# Stepwise replacements in an antibody Fv against glyoxalase I

The target is glyoxalase I from Gammaproteobacteria.

Target sequence: MKTSDPQENAVKKLLSELEVELRRQNLWESAPPSSHQLSSTEPFCVDTLSLPQWLQWIFIPRIKAIMDGGGVLPSNCEIAPYAEQVLPEVPEYTDRVQNLIEKIDTKLS

Starting Fv, with each chain numbered sequentially: VH: QVQLQQSGSELVRPGASVKLSCKASGYGFTFQTLHWVKQRPGQGLEWIGTIGPLFGEVYYDEKFKNKATLTVDTSSSTAFMQLSSLTSEDSAVYFCTRRVLPPRKRKTYFYWGQGTLVTVSA VL: QAVVTQESALTTSPGETVTLTCRSSTGVVGLRKRVNWVQEKPDHFFTGLIGDAINRFPGVPARFSGSLIGHKAALTITGAQTEDESVYFCALIIPGQLVFGGGTKLTVL

A model of the two together, with the target as the first chain:
Amino acid sequence: MKTSDPQENAVKKLLSELEVELRRQNLWESAPPSSHQLSSTEPFCVDTLSLPQWLQWIFIPRIKAIMDGGGVLPSNCEIAPYAEQVLPEVPEYTDRVQNLIEKIDTKLS
Amino acid sequence: QVQLQQSGSELVRPGASVKLSCKASGYGFTFQTLHWVKQRPGQGLEWIGTIGPLFGEVYYDEKFKNKATLTVDTSSSTAFMQLSSLTSEDSAVYFCTRRVLPPRKRKTYFYWGQGTLVTVSA
Amino acid sequence: QAVVTQESALTTSPGETVTLTCRSSTGVVGLRKRVNWVQEKPDHFFTGLIGDAINRFPGVPARFSGSLIGHKAALTITGAQTEDESVYFCALIIPGQLVFGGGTKLTVL
């Protein structure tokens, strides 16, 4: 019998809201980056991916996989400081994505 | 200020194992990438392996995959490298290095620890 | 497996301009985001100089500059100083690995 984790339930909701907002802003891609790009070990894959791509193709699926596998969620997330620097350059940017990232950082603190 | 503090020198016998540590300070360890690097006297730098940020992926150079074991304890912001079956060829200075994306920056910086001397002596 | 090649040694004089080069057997050097320059000072003191082939790290003197020239990366020291006598490594950040050149010993006479 599976028990609900309030932190995991909050994170699941925030990731769903983030996906919705990335789609609304035309930042959600239909085709994945190359396997070479996805294999970057740099923070945020900063050498091969944009932040929206890193969220869609790395962060969201891996956080979901951790929760589905009963693993320990990462702590001390600090996506928001990086997002503040790069999201304003995105043509469709609004504060909604930044606000969701800040909430995610709080839940994974 | 980001700092990397490595564990102290080791004097060990052939056949033993040693576990080296590298503690990172500053901001969140899980969004930083650590590499381990070997330097023997009078020689260049050899990459040993990488432990990735957040999710802990490990990559080894082929030469070291049966020599080194990389781990991380994210709660203490400390990375570890265990070297096994030590021989005189393992006598070297071992560096932890870190690729860091500082807050409010867009580019990764390359920080180096002070190195740990390992001496394997019969 | 990628091999990174650098000059083994170069000699210059104070005030002169000197250029160190870095090339990869696989041609990966042409991808700017993979190239870093690192300086080794006496007593195994390593410091990063240049990232993304051209971006000087904070605190690095302005006399150091990086560039891409054809299939090579270059580190130029404009107005070399005696304290620049060091070993300089080219490092390529490749997904899943880190590749160093053999290092260039710079002598300033």

All structures and effects described here are model-based predictions, and none has been tested experimentally.

## Step 1: H:V100A

When H:V100A is introduced, the predicted complex with the target is weaker. H:V100 lies in CDR-H3 and only grazes P43 (H: and L: mark the binder's heavy and light chains, and target residues have no prefix). Alanine keeps that marginal contact, while H:T30 gains packing on P74 and H:L54 on R62 and I66.

These contacts do not explain the loss, although valine's branched side chain may help support the loop's shape. The starting design remains the parent sequence.

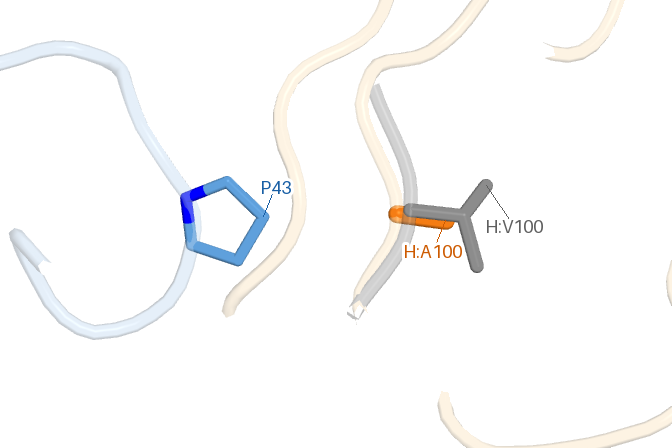
H:V100A near P43, with the old side chain in gray, the new one in orange and target residues in blue. In every panel, a dashed line is a polar contact in that particular model; some don't hold up in repeat predictions, and the text doesn't count them.

## Step 2: H:G28P/H:R99K

By the model's reckoning, the H:G28P/H:R99K variant is a weaker binder than the parent sequence. In CDR-H1, proline packs on E78, where glycine only brushes N76 and E78. In CDR-H3, lysine retains the salt bridge that H:R99 makes with E42 and also packs against that residue. Elsewhere, the salt bridge between L:R34 and D47 disappears.

That lost charge pair may contribute, as may proline's restriction of a backbone that glycine leaves flexible. The two replacements cannot be judged separately, and neither is kept.

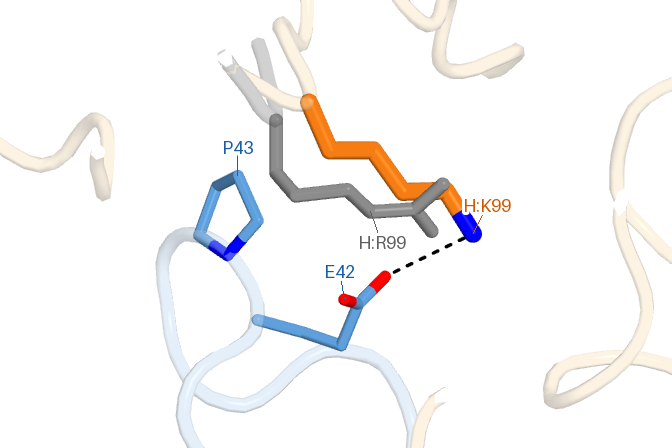
H:R99K with target residues E42 and P43.

## Step 3: H:E57D

In terms of predicted binding, H:E57D is an improvement over the parent sequence. This CDR-H2 position forms a salt bridge with R62, on a target helix, both before and after the replacement. Nearby, H:P53 gains packing on P43, and H:F31 gains E78 while losing W54.

Aspartate offers the same charge on a side chain one methylene shorter. It may hold the salt bridge with less conformational freedom to give up, or let the neighboring loops settle more favorably. H:E57D enters the parent sequence.

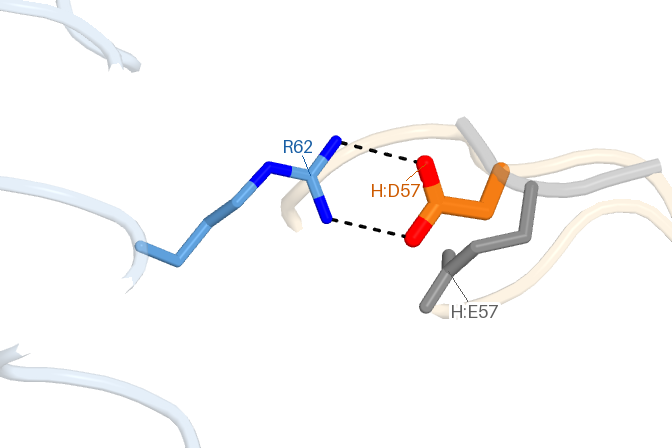
H:E57D with target residue R62.

## Step 4: H:F31W

With H:F31W, the Fv is expected to bind the target about as well as the parent sequence. Phenylalanine at this CDR-H1 position packs on F44 and E78. Tryptophan keeps F44, exchanges E78 for C77 and forms a hydrogen bond to the C77 backbone.

The larger ring and its hydrogen-bond donor appear to be accommodated, but they bring no net advantage. The parent sequence keeps phenylalanine.

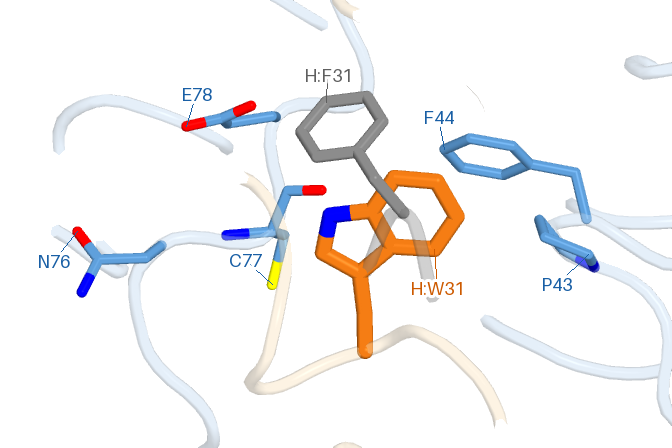
H:F31W with P43, F44, N76, C77 and E78, showing the old binder superimposed on the new pose.

## Step 5: H:D57E/H:Y59I

The computed consequence of H:D57E/H:Y59I for complex formation is a large loss. Both CDR-H2 positions keep their partners: glutamate pairs with R62, and isoleucine packs on T41 as tyrosine does. H:F55 also gains packing on F59.

The contacts give no clear reason for so large a drop. Restoring glutamate undoes the gain of step 3, which probably accounts for part of it. The remainder may mean that a branched aliphatic side chain is a poor substitute for tyrosine's flat ring against T41. Both replacements are discarded.

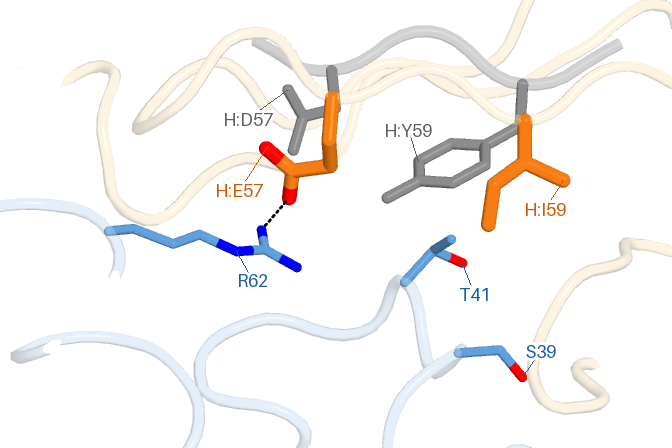
H:D57E/H:Y59I with target residues S39, T41 and R62.

## Step 6: H:F31N

When H:F31N is introduced, the modelled complex is tighter. Phenylalanine's packing on F44 and E78 gives way to glancing contacts with P43, F44, C77 and E78. The adjacent H:T30 now packs on C77 and hydrogen-bonds to its backbone, and H:F55 gains packing on F59.

The benefit therefore seems to come through other residues. A smaller, polar side chain may allow CDR-H1 to sit better against the target loop around C77. Together with the neutral result for tryptophan, this suggests that aromatic bulk is unnecessary here. H:F31N is carried forward alongside H:E57D.

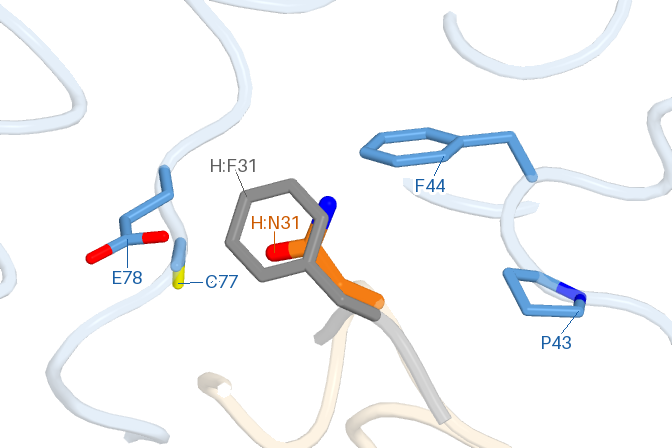
H:F31N with target residues P43, F44, C77 and E78.

## Step 7: H:L101E/H:T108F

By the model's reckoning, the H:L101E/H:T108F variant is a much weaker binder than the parent sequence. Both positions belong to CDR-H3. Leucine packs on P43, F44 and Y82, whereas glutamate leaves that patch and makes only slight contact with Q85. Phenylalanine packs on P43 and V46 but cannot reproduce threonine's hydrogen bond to E42.

CDR-H1 also rearranges. H:T30 leaves F44 and C77 for backbone hydrogen bonds with S75 and N76, and H:N31 bonds to E78. Placing a charge at a hydrophobic patch and removing a polar partner of E42 are both plausible costs, though their shares are unknown. The parent sequence is unchanged.

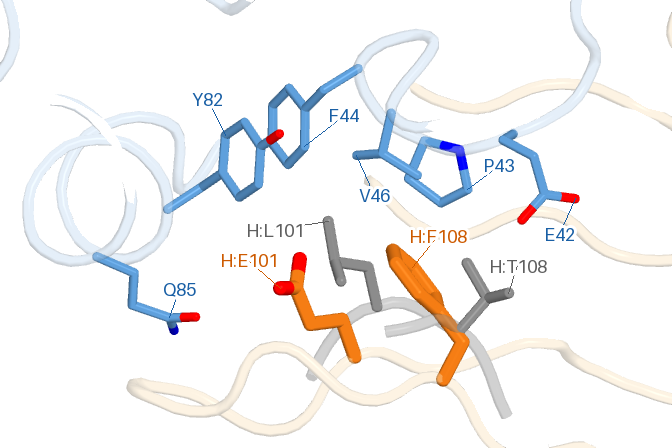
H:L101E/H:T108F with target residues E42, P43, F44, V46, Y82 and Q85.

## Step 8: H:T30S/L:L31D

In terms of computed binding, H:T30S/L:L31D is a gain over the parent sequence. Serine preserves threonine's packing on C77 and its hydrogen bond to the C77 backbone, while giving up F44. H:L54 gains packing on C77. In CDR-L1, neither L:L31 nor L:D31 makes a stable contact with the target.

Removing threonine's methyl group may ease the fit around C77, and aspartate could act indirectly through the light-chain loop or the overall charge. Neither replacement is tested alone, so the credit belongs to the pair. Both join the parent sequence.

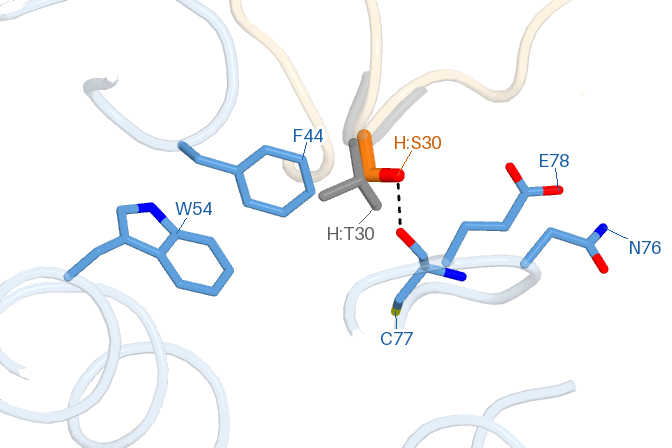
H:T30S with target residues F44, W54, N76, C77 and E78.

## Step 9: H:F55W/H:R104Y

With H:F55W/H:R104Y, predicted binding is about the same as for the parent sequence. In CDR-H2, phenylalanine packs on the helical surface formed by F59, R62, I63 and I66. Tryptophan covers that surface and extends to I58 and P74. In CDR-H3, tyrosine packs on P81 and E84, giving up arginine's salt bridge with E84 and its packing on Q85.

The C77 backbone hydrogen bond passes from H:S30 to H:N31, which also packs on F44. H:S30 moves to the S75 backbone, and H:L54 loses F59. Broader hydrophobic coverage may offset the lost salt bridge, or both replacements may be nearly neutral. Neither is adopted.

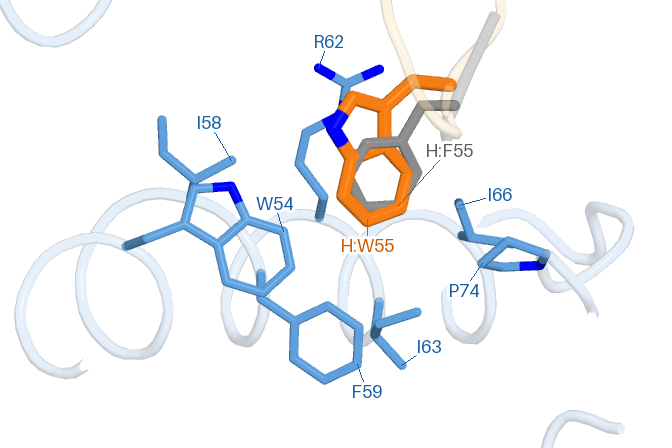
H:F55W with target residues W54, I58, F59, R62, I63, I66 and P74.

## Step 10: H:N31F/L:R34N

For complex formation, H:N31F/L:R34N amounts to a predicted loss. Phenylalanine restores packing on F44 and E78 in place of asparagine's light contacts. In CDR-L1, the change to asparagine removes the salt bridge between L:R34 and D47 and leaves no lasting target contact.

Step 6 favors asparagine over phenylalanine at H:31, so the reversal alone could explain this result. Losing the partner of D47 may add to the cost, but that effect is not isolated. The parent sequence keeps H:N31 and L:R34.

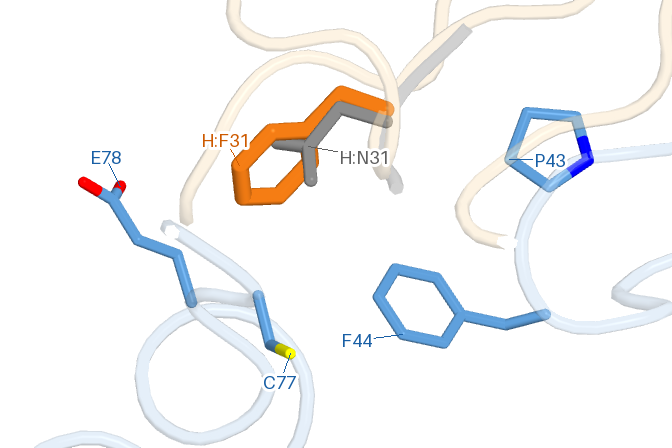
H:N31F with target residues P43, F44, C77 and E78.

## Step 11: H:T108Y

When H:T108Y is introduced, the complex is predicted to be weaker. Threonine hydrogen-bonds to E42 and packs on P43. Tyrosine does neither and packs on V46 instead, while H:F55 loses its contact with F59.

Although tyrosine also has a hydroxyl, it holds that group much farther from the backbone. Like phenylalanine in step 7, it reaches V46 and loses the bond to E42, which suggests that this site suits a short polar side chain. H:T108 stays.

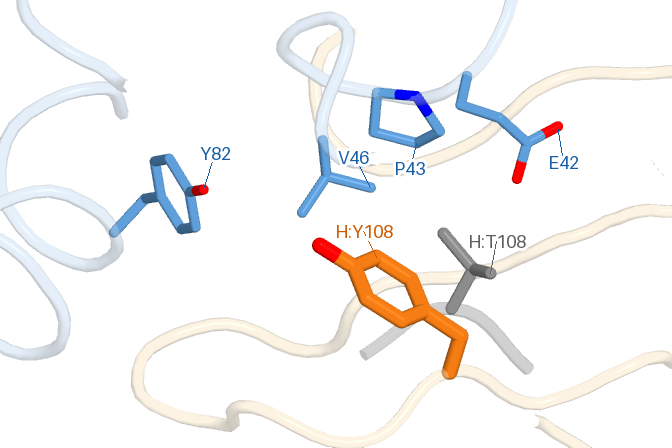
H:T108Y with target residues E42, P43, V46 and Y82.

## Step 12: H:F55Y

By the model's reckoning, the H:F55Y variant binds far more weakly than the parent sequence. The ring leaves F59, R62, I63 and I66, packing instead on W54 and I58 and forming a hydrogen bond to W54. The wider pose shifts as well. H:P53 loses T41 and P43, and H:L54 loses F59, while H:Y59 gains S39 and H:P103 gains P81.

Size alone is an unlikely cause, since the larger tryptophan stays on the helical patch in step 9. More plausibly, a hydroxyl at the ring's tip is costly to bury there, and satisfying it draws CDR-H2 out of position. The replacement is not kept.

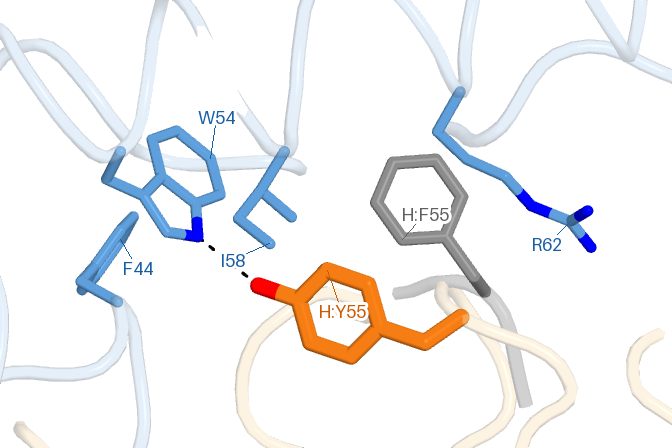
H:F55Y with F44, W54, I58 and R62, showing the old binder superimposed on the new pose.

## Step 13: H:F55P/L:R34M

In terms of modelled binding, H:F55P/L:R34M is a large step backward from the parent sequence. Neither new residue holds a consistent contact with the target, so both the packing on the helix and the salt bridge with D47 disappear. H:S30 loses C77, and H:T33 loses its hydrogen bond to the T41 backbone. H:F29 picks up P74, N76 and C77.

Proline lacks the reach of an aromatic ring and may distort CDR-H2, while methionine has no charge to offer D47. Step 12 shows that H:55 is sensitive, but this loss cannot be assigned to it alone. Both replacements are dropped.

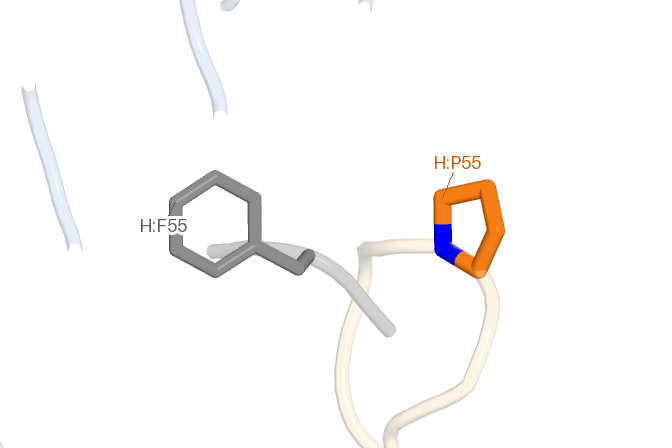
H:F55P with the old binder superimposed on the new pose and no target residue near enough to draw.

## Step 14: H:K105R

With H:K105R, the Fv is expected to bind much as the parent sequence does. Lysine and arginine at this CDR-H3 position both merely skim Y82 and Q85. The replacement conserves the positive charge and creates no new interaction, consistent with a peripheral role. The parent sequence retains lysine.

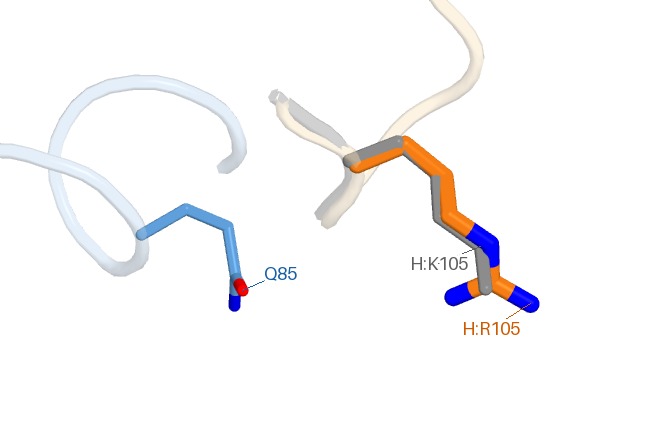
H:K105R with target residue Q85.

## Step 15: H:T33L/H:R99Y

The predicted effect of H:T33L/H:R99Y on complex formation is a large loss. In the parent sequence, H:T33 of CDR-H1 packs on T41 and hydrogen-bonds to its backbone, while H:R99 packs on E42 and forms a salt bridge with it. The variant yields no reliable pose, so its contacts cannot be described.

Leucine lacks threonine's hydroxyl, and tyrosine lacks arginine's charge. The pair probably removes neighboring polar anchors on the same target loop, although either replacement could dominate. Neither is carried forward.

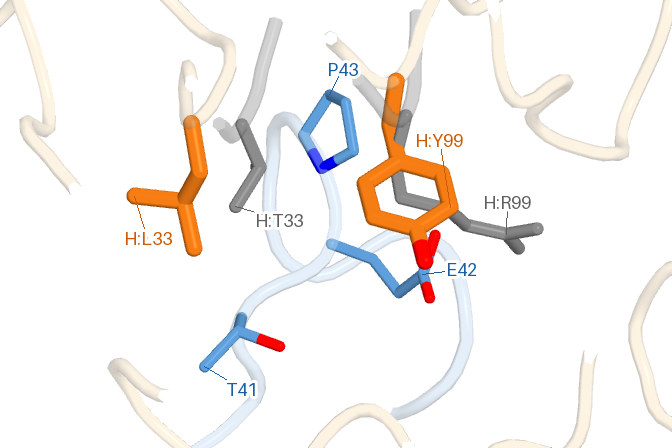
H:T33L/H:R99Y with target residues T41, E42 and P43.

## Step 16: H:Q32K/H:T50Y

When H:Q32K/H:T50Y is introduced, the computed complex is much weaker. In CDR-H1, lysine forms a salt bridge with E78, whereas glutamine only grazes P43. In CDR-H2, tyrosine packs on T41 as threonine does. However, H:S30 loses its hydrogen bond and packing with C77, and H:P53 loses T41.

Tyrosine may crowd T41, or the new charge pair may pull CDR-H1 away from C77. Whichever applies, the added salt bridge does not make up for the cost. The parent sequence stands.

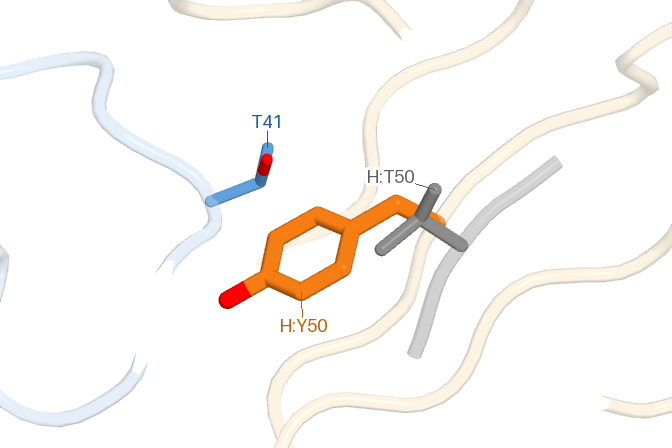
H:T50Y with target residue T41.

## The resulting design

The best design is the one reached in step 8, carrying H:T30S/H:F31N/H:E57D/L:L31D. It is predicted to bind far better than the starting Fv, and its interface is modelled with confidence.

Final sequence: VH: QVQLQQSGSELVRPGASVKLSCKASGYGFSNQTLHWVKQRPGQGLEWIGTIGPLFGDVYYDEKFKNKATLTVDTSSSTAFMQLSSLTSEDSAVYFCTRRVLPPRKRKTYFYWGQGTLVTVSA VL: QAVVTQESALTTSPGETVTLTCRSSTGVVGDRKRVNWVQEKPDHFFTGLIGDAINRFPGVPARFSGSLIGHKAALTITGAQTEDESVYFCALIIPGQLVFGGGTKLTVL

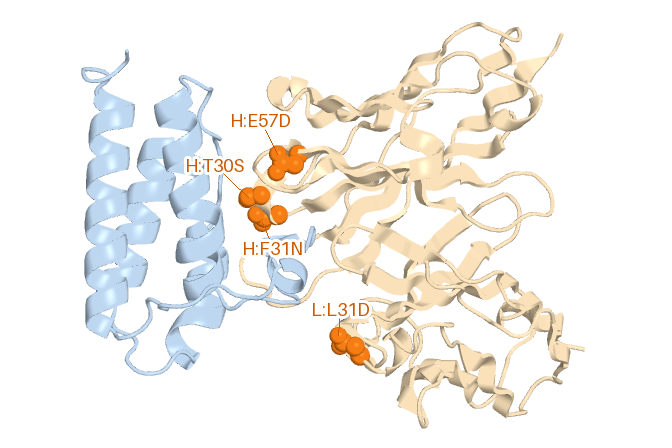
The whole final complex, with the target in pale blue, the binder in pale orange and the side chains that differ from the start as orange spheres.

## What the predictions favor

The target loop from S40 to T48 is central to the modelled interface. The predictions favor retaining H:T33, H:T50, H:P53 and H:Y59 around T41, with a positive charge at H:99 and a short hydroxyl-bearing side chain at H:108 facing E42. Hydrophobic H:L101 covers P43, F44 and Y82. From the light chain, L:R34 pairs with D47, L:I93 packs on E42, and L:P95 and L:G96 meet the region around S39. Many of these positions are varied only in pairs or not at all, so their individual importance is uncertain.

On the helix bearing F59, R62, I63 and I66, the preference is for an aromatic ring without a hydroxyl at H:55, supported by H:L54. Phenylalanine suits it, and tryptophan appears tolerated. R62 is better served by aspartate than by glutamate at H:57. Near C77, small polar residues at H:30 and H:31 are favored, with firmer evidence for H:N31 than for H:S30, which enters together with L:D31. H:R104 and H:R106 complement E84 and E89, although the former may be replaceable.

The clearest replacements to avoid are tyrosine at H:55 or H:108 and alanine at H:100. Paired results also argue against a negative charge at H:101, proline at H:55, isoleucine at H:59, and added bulk at H:33 or H:50. Overall, the predictions favor modest reductions in side-chain size in CDR-H1 and at H:57 that preserve the existing anchors, while a new hydrogen bond or salt bridge offers no assurance of a better design.